Engineer: The surface this minibinder covers is a mostly helical face of Poly(RC)-binding protein 3-like, from Deuterostomia, bordered by loops and a little strand.

The target sequence is: MQQTPFTPLGQTTPAFPGLDANPPASTHELAIPNDLIGCIIGRQGTKINEIRQMSGAQIKIANAMEGSSERQITITGTPANISLAQYLINARFRDVAAMWNDPSSMTTS

The starting binder is: SNNGMSAAERERILLERFIEAMAEALAAELVAEYRARGIPLSFEENRREIKRQLRRNRRISRRMLRRMLRAAAA

Predicted structure:
Amino acid sequence: MQQTPFTPLGQTTPAFPGLDANPPASTHELAIPNDLIGCIIGRQGTKINEIRQMSGAQIKIANAMEGSSERQITITGTPANISLAQYLINARFRDVAAMWNDPSSMTTS
Amino acid sequence: SNNGMSAAERERILLERFIEAMAEALAAELVAEYRARGIPLSFEENRREIKRQLRRNRRISRRMLRRMLRAAAA
Repeated sequence: MQQTPFTPLGQTTPAFPGLDANPPASTHELAIPNDLIGCIIGRQGTKINEIRQMSGAQIKIANAMEGSSERQITITGTPANISLAQYLINARFRDVAAMWNDPSSMTTS
Repeated sequence: SNNGMSAAERERILLERFIEAMAEALAAELVAEYRARGIPLSFEENRREIKRQLRRNRRISRRMLRRMLRAAAA
């Protein structure tokens, strides 16, 4: 039985799993209706800062654009950072939707 | 079981179960999403990272747990 000698030929940067447990940062974009962006930011930025802190992601909210009904949100970080940020943003929308369906919360002022 | 366990100890255990379940669900969604785009991610590495983030921010994680329990009761 003949053995074939193997030669590693592609030593050109094995930036891969196990050795580098930190996957490279990536960017994910969301489009959020202008009417709802305030619920993501929260009063004095408190909600968006919680999302940043919990997820570890960088989160940038683009300025409003003429003729657009939506704002771009850019989430930058590891896949886990982005997953948490997306979850928290979606969870915030569910909280707001629940308040929208409860008219008593609109009349407690 | 819960005999002799304080309310604070019960909450800590419930929060840990919540963190583990959340990390597992989010890691599974993440792996499936990236696999559909041809990028394999490690389920275990991402589950551990998400768990670490949730544990580092226990006050926010506790708030998430309480909101989930209120939504389920409504």

Analyst: All structures and outcomes here are computational predictions, plausible but not measured in any experiment. Each candidate is compared with the working design, the best one so far, which at first is the starting binder.

Engineer: What does I50Y do, in the binder's second helix?

Analyst: The starting binder has no reliable placement on the target, so I50 has no known partners. The candidate is expected to be a weaker binder. It too lacks a settled position, leaving no contacts to explain why.

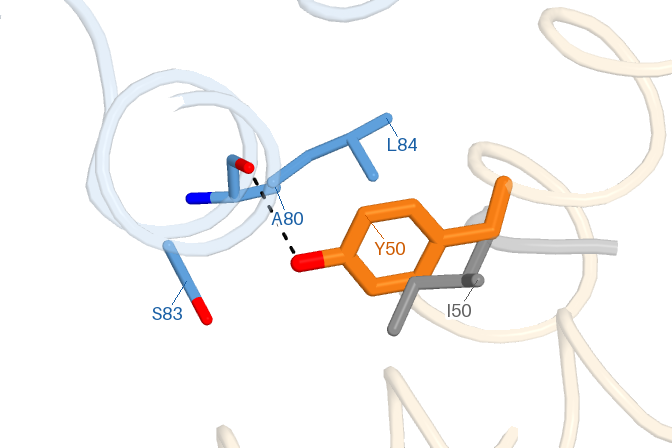
I50Y near target A80, S83 and L84, with the old side chain gray, the new one orange and target residues blue. The close-ups each come from a single predicted structure, whose polar contacts are dashed; a bond that most other predictions lack is treated as absent in the text.

Engineer: What about L26F, I50P, L54I and I60W, spread over all three helices?

Analyst: None of the old residues has dependable contacts. Weaker binding is expected, and the placement stays uncertain. Proline may disrupt the second helix, but the four edits cannot be separated.

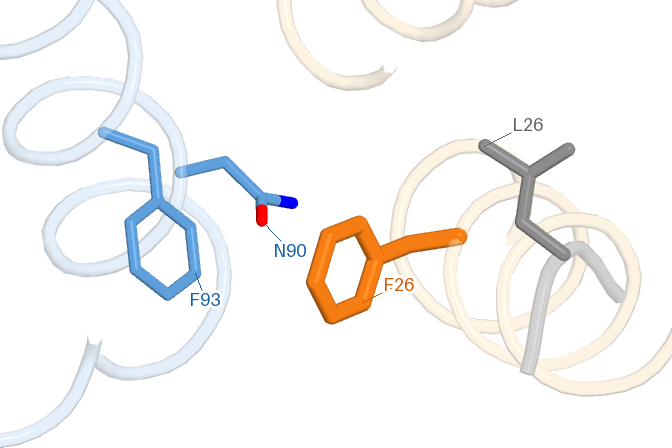
L26F near target N90 and F93, with the old binder laid onto the new pose.

Engineer: And N46R in the second helix, with M64F in the third?

Analyst: Again the original partners are unknown. This pair is expected to make a weaker binder. It adds charge and an aromatic ring without settling on the target.

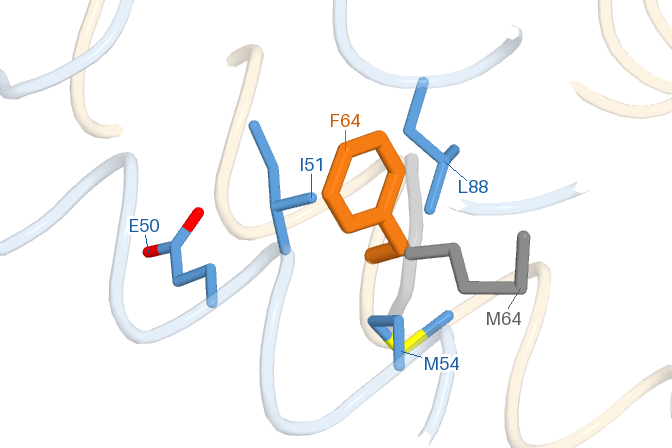
M64F near target E50, I51, M54 and L88, with the old binder laid onto the new pose.

Engineer: How do L30H and L54Y fare, in the first and second helices?

Analyst: Neither leucine has an established contact, and the prediction is a weaker binder. Both replacements are more polar rings, but without a trustworthy pose the cause stays open.

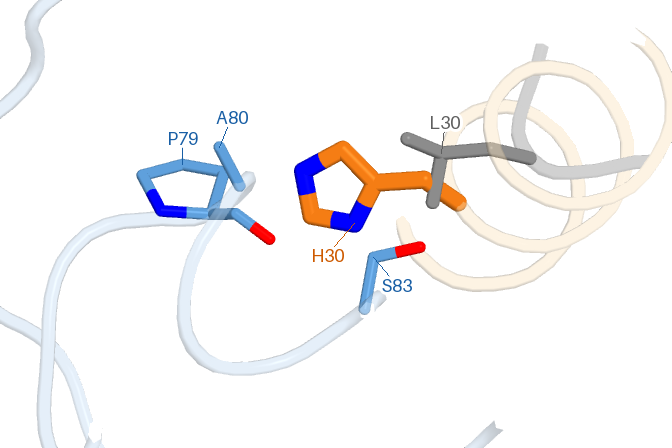
L30H near target P79, A80 and S83.

Engineer: What about N46Y alone?

Analyst: N46 has no defined partner, and tyrosine is expected to weaken binding. The binder remains unplaced. Both candidates with a long or bulky residue here lose ground, though only this one isolates the position.

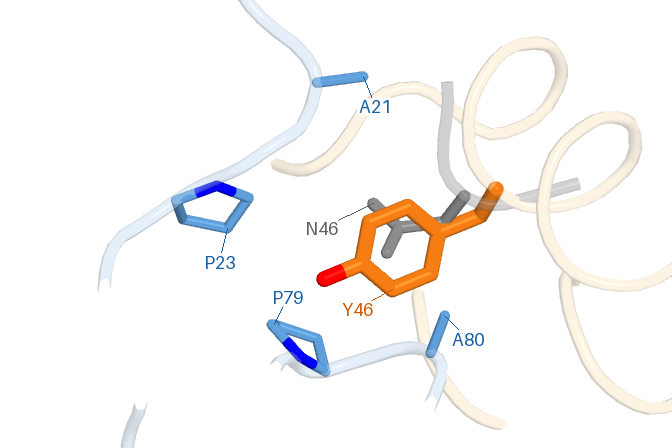
N46Y near target A21, P23, P79 and A80.

Engineer: Suppose the binder takes two phenylalanines, L30F and E49F?

Analyst: What the old residues touch is uncertain. Expected binding is about the same, so the working design stays. The added aromatic surface yields no clear docking position.

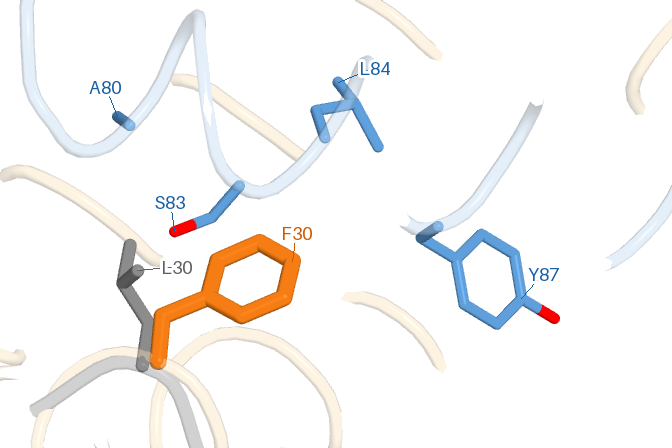
L30F near target A80, S83, L84 and Y87, with the old binder laid onto the new pose.

Engineer: What happens with L54M, in the second helix?

Analyst: L54 has no assignable contacts. The candidate is expected to be a stronger binder and becomes the working design. It has a credible pose, with the new methionine against the target's own M54 and L84. An unbranched, flexible side chain probably fits this hydrophobic patch better than leucine does.

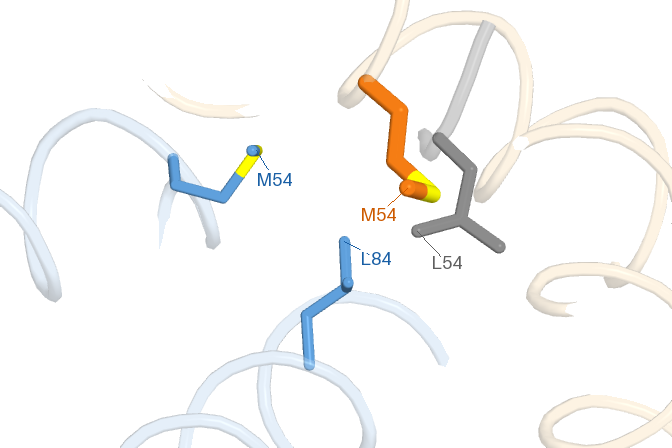
L54M near target M54 and L84.

Engineer: How about R67K in the third helix, with A74Q at the tail?

Analyst: R67 forms a salt bridge with target D95 but also lies near the positive target K47, while A74 has no lasting contact. A stronger binder is expected, and both edits carry forward. Lysine keeps the bridge without the close approach to K47, and Q74 stays free. Reduced repulsion is a plausible reason, though it is not isolated.

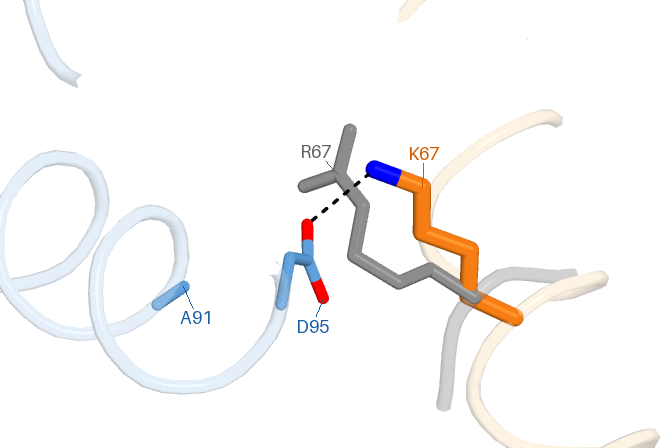
R67K near target A91 and D95.

Engineer: What of I60Y and R70S, both in the third helix?

Analyst: I60 rests against target E50 and M54, and R70 has no regular partner. The candidate is expected to be a far weaker binder. The defined pose disappears, perhaps because tyrosine crowds the space isoleucine fills, although R70S may contribute.

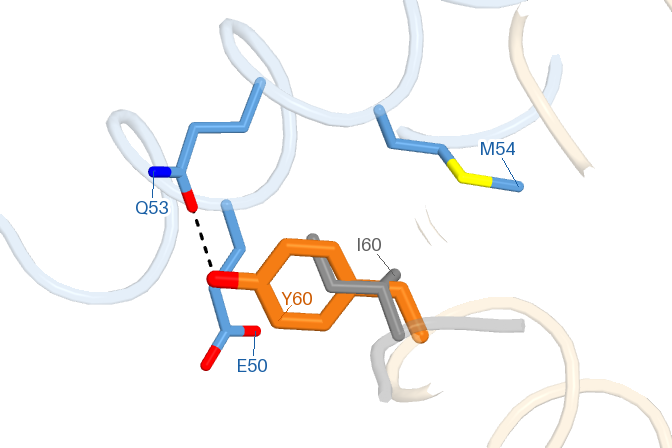
I60Y near target E50, Q53 and M54.

Engineer: And M22A and Y34F in the first helix, with R48E and E49Q in the second?

Analyst: M22 leans on target Y87, Y34 on target P79 and E49 on target A80, while R48 has no steady partner. Much weaker binding is expected. F34 and Q49 keep those contacts, Q49 adds a hydrogen bond to target T78, and E48 stays free. A22 no longer reaches Y87, which is the clearest loss, but the charge changes could also matter.

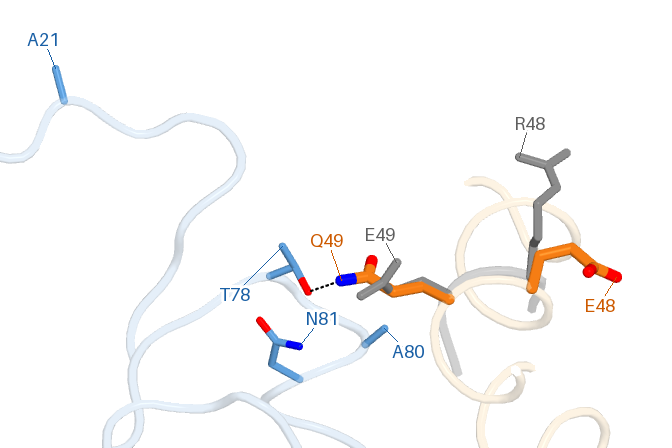
E49Q and R48E near target A21, T78, A80 and N81.

Engineer: What do I60F and R63H do to the third helix?

Analyst: I60 touches target E50 and M54, and R63 makes a salt bridge with that same E50. Together the edits are expected to give a far weaker binder. Its placement becomes unreliable. The ring at 60 may fit poorly, and histidine, shorter and mostly neutral, is unlikely to preserve the bridge.

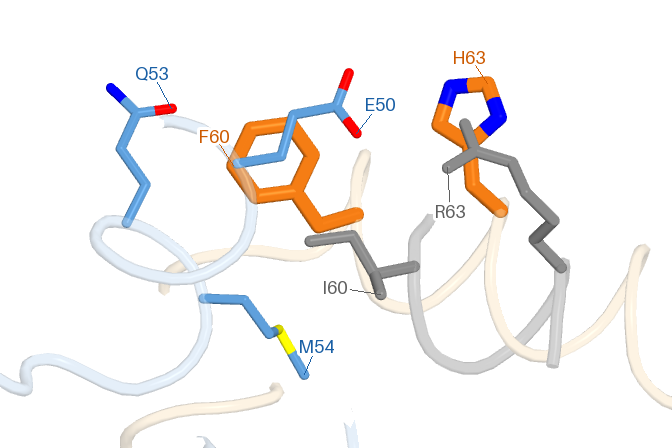
I60F and R63H near target E50, Q53 and M54.

Engineer: What about M54F with R63Y?

Analyst: In the working design, binder M54 lies against target M54, and R63 pairs with target E50. The expectation is a weaker binder. F54 touches target M54 and L84, so hydrophobic contact survives, but Y63 only grazes target K47. The lost salt bridge is the likelier cost.

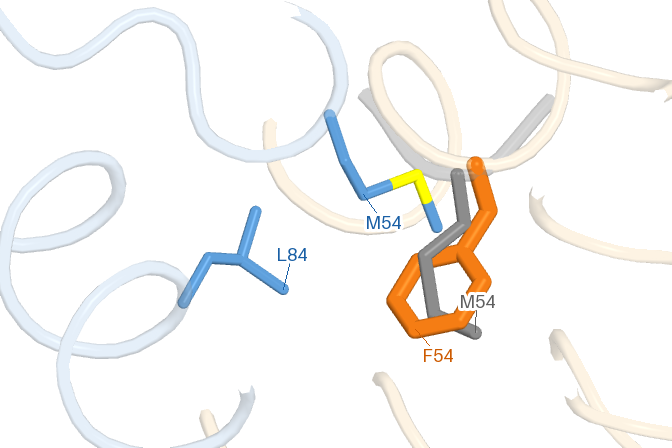
M54F near target M54 and L84.

Engineer: How do I60V and M64S compare?

Analyst: I60 covers target E50 and M54, and M64 covers target Y87 and L88. This candidate is expected to bind far more weakly. It has no dependable pose, plausibly because the smaller residues strip hydrophobic surface from the third helix. Larger and smaller replacements at 60 have both fared badly, though always with another edit.

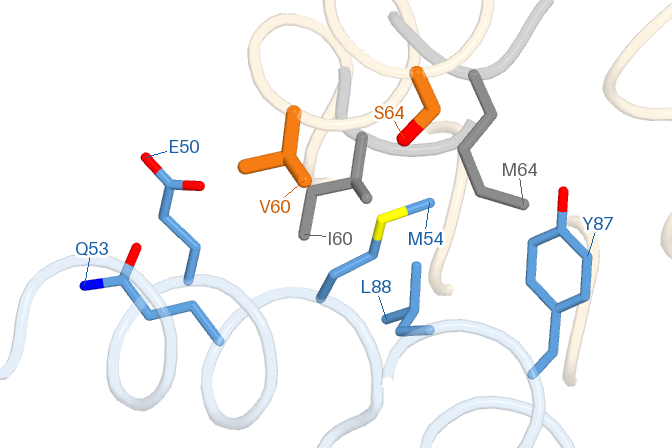
I60V and M64S near target E50, Q53, M54, Y87 and L88.

Engineer: And M22L, with I39V in the loop after the first helix?

Analyst: M22 sits against target Y87, and I39 makes no consistent contact. The pair is expected to make a stronger binder, so both join the working design. L22 still meets Y87 and V39 stays clear, so the contacts don't explain the gain. Leucine, unlike alanine, does have the reach for that ring.

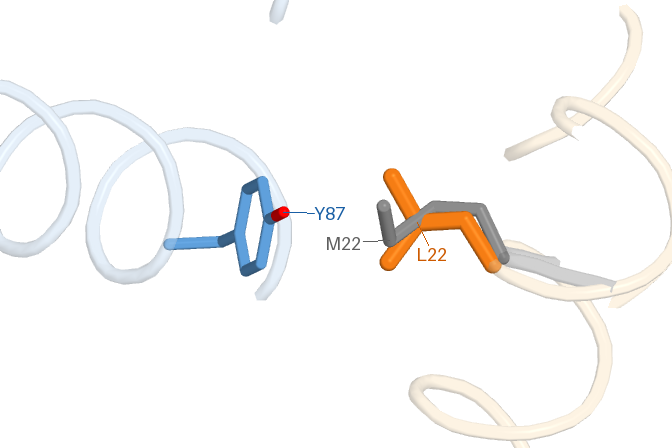
M22L near target Y87, with the old binder laid onto the new pose.

Engineer: What comes of Y34R and K67Y?

Analyst: Binder Y34 lies on target P79, and K67 forms the salt bridge to target D95. A far weaker binder is expected. The model can no longer place it with confidence. One edit removes a ring that suits proline and the other removes a charge that suits aspartate, so either could be responsible.

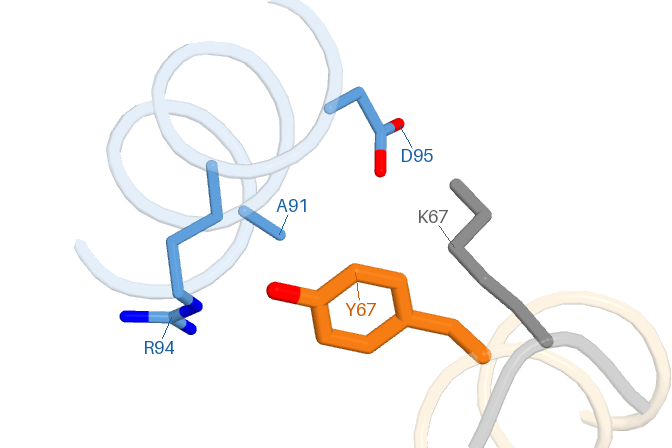
K67Y near target A91, R94 and D95, with the variant laid onto the earlier design's pose.

Engineer: What about A28R and L30A in the first helix, with N46V and Q53L in the second?

Analyst: A28 has no stable contact, and L30 touches target P79 and S83. N46 brushes target P79 and A80, and binder Q53 rests on target L84. The candidate is expected to be a stronger binder, and all four edits are kept.

R28 stays free and A30 only skims S83, but V46 sits against A80, and L53 meets target S55 as well as L84. Hydrogen bonds also appear from binder Y34 to target S26 and from binder E49 to target T78. Replacing two amides with nonpolar groups probably suits this hydrophobic surface, though no single edit can take the credit.

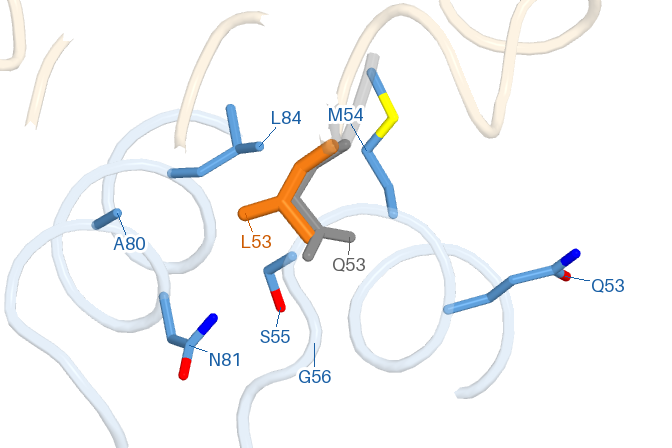
Q53L near target Q53, M54, S55, G56, A80, N81 and L84.

Engineer: How do E49T and R63N fare?

Analyst: E49 hydrogen-bonds to target T78 and touches target A80, while R63 bridges to target E50. Binding is expected to be weaker. T49 keeps only A80, and N63 has no persistent contact. Both seem too short for their former polar partners.

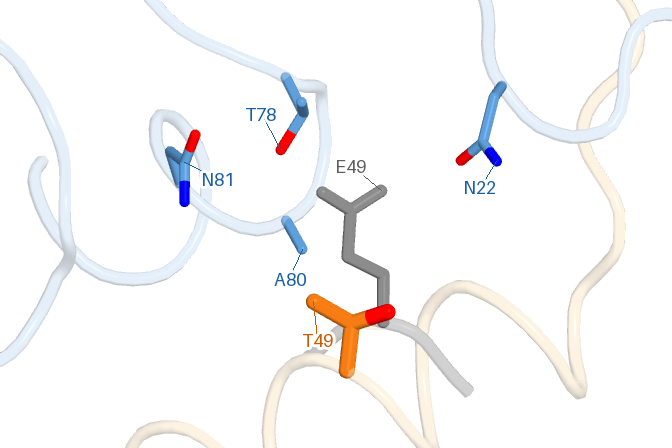
E49T near target N22, T78, A80 and N81.

Engineer: And A36R in the first helix, with M68A in the third?

Analyst: Neither old residue holds on to the target. The candidate is expected to bind about equally well, so the working design stands. Neither replacement makes a steady contact, which probably explains the indifference.

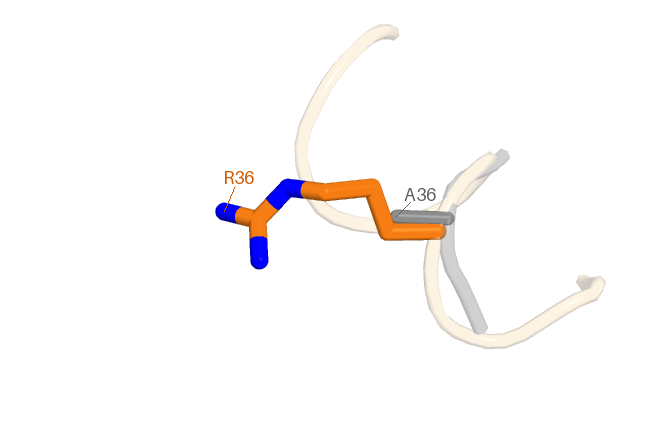
A36R, with no target residue close enough to be drawn.

Engineer: Which design comes out best overall?

Analyst: The one carrying M22L, A28R, L30A, I39V, N46V, Q53L, L54M, R67K and A74Q. It has a confidently modelled interface and is expected to be a far stronger binder than the start.

Its sequence is: SNNGMSAAERERILLERFIEALAEALAREAVAEYRARGVPLSFEEVRREIKRLMRRNRRISRRMLRKMLRAAAQ

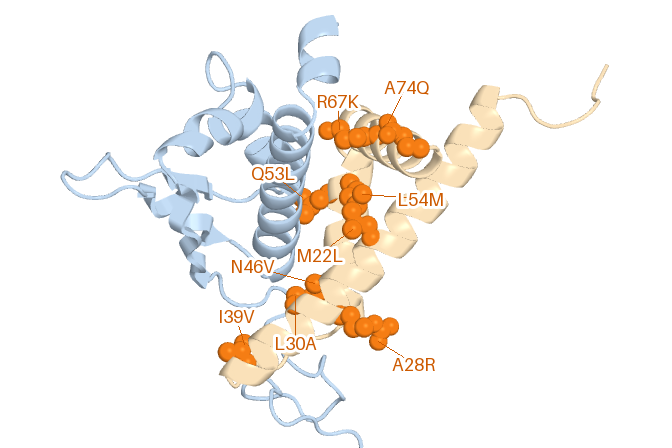
The whole final complex, with the target pale blue, the binder pale orange and side chains that differ from the start as orange spheres.

Engineer: So what does this target want from a binder?

Analyst: The predictions favor a mostly aliphatic center. Binder M54, the only gain traced to a single edit, lies on target M54, along with binder I60 and M64. Binder L22, L26 and M64 surround target Y87, and binder L26 and L53 cover target L84. Binder V46 and I50 meet target A80, while binder Y34 and L41 meet target P79.

Around that center, they favor polar groups with enough reach: binder R63 for target E50, binder K67 for target D95, binder E49 for target T78 and the binder Y34 hydroxyl for target S26. Binder N57 also hydrogen-bonds to target Q53.

They argue against aromatic rings at binder position 60, shrinking 22, 60 or 64, and giving up the positive charges at 63 or 67. Those cautions come from combined edits, so they are firmer as a pattern than for any one position.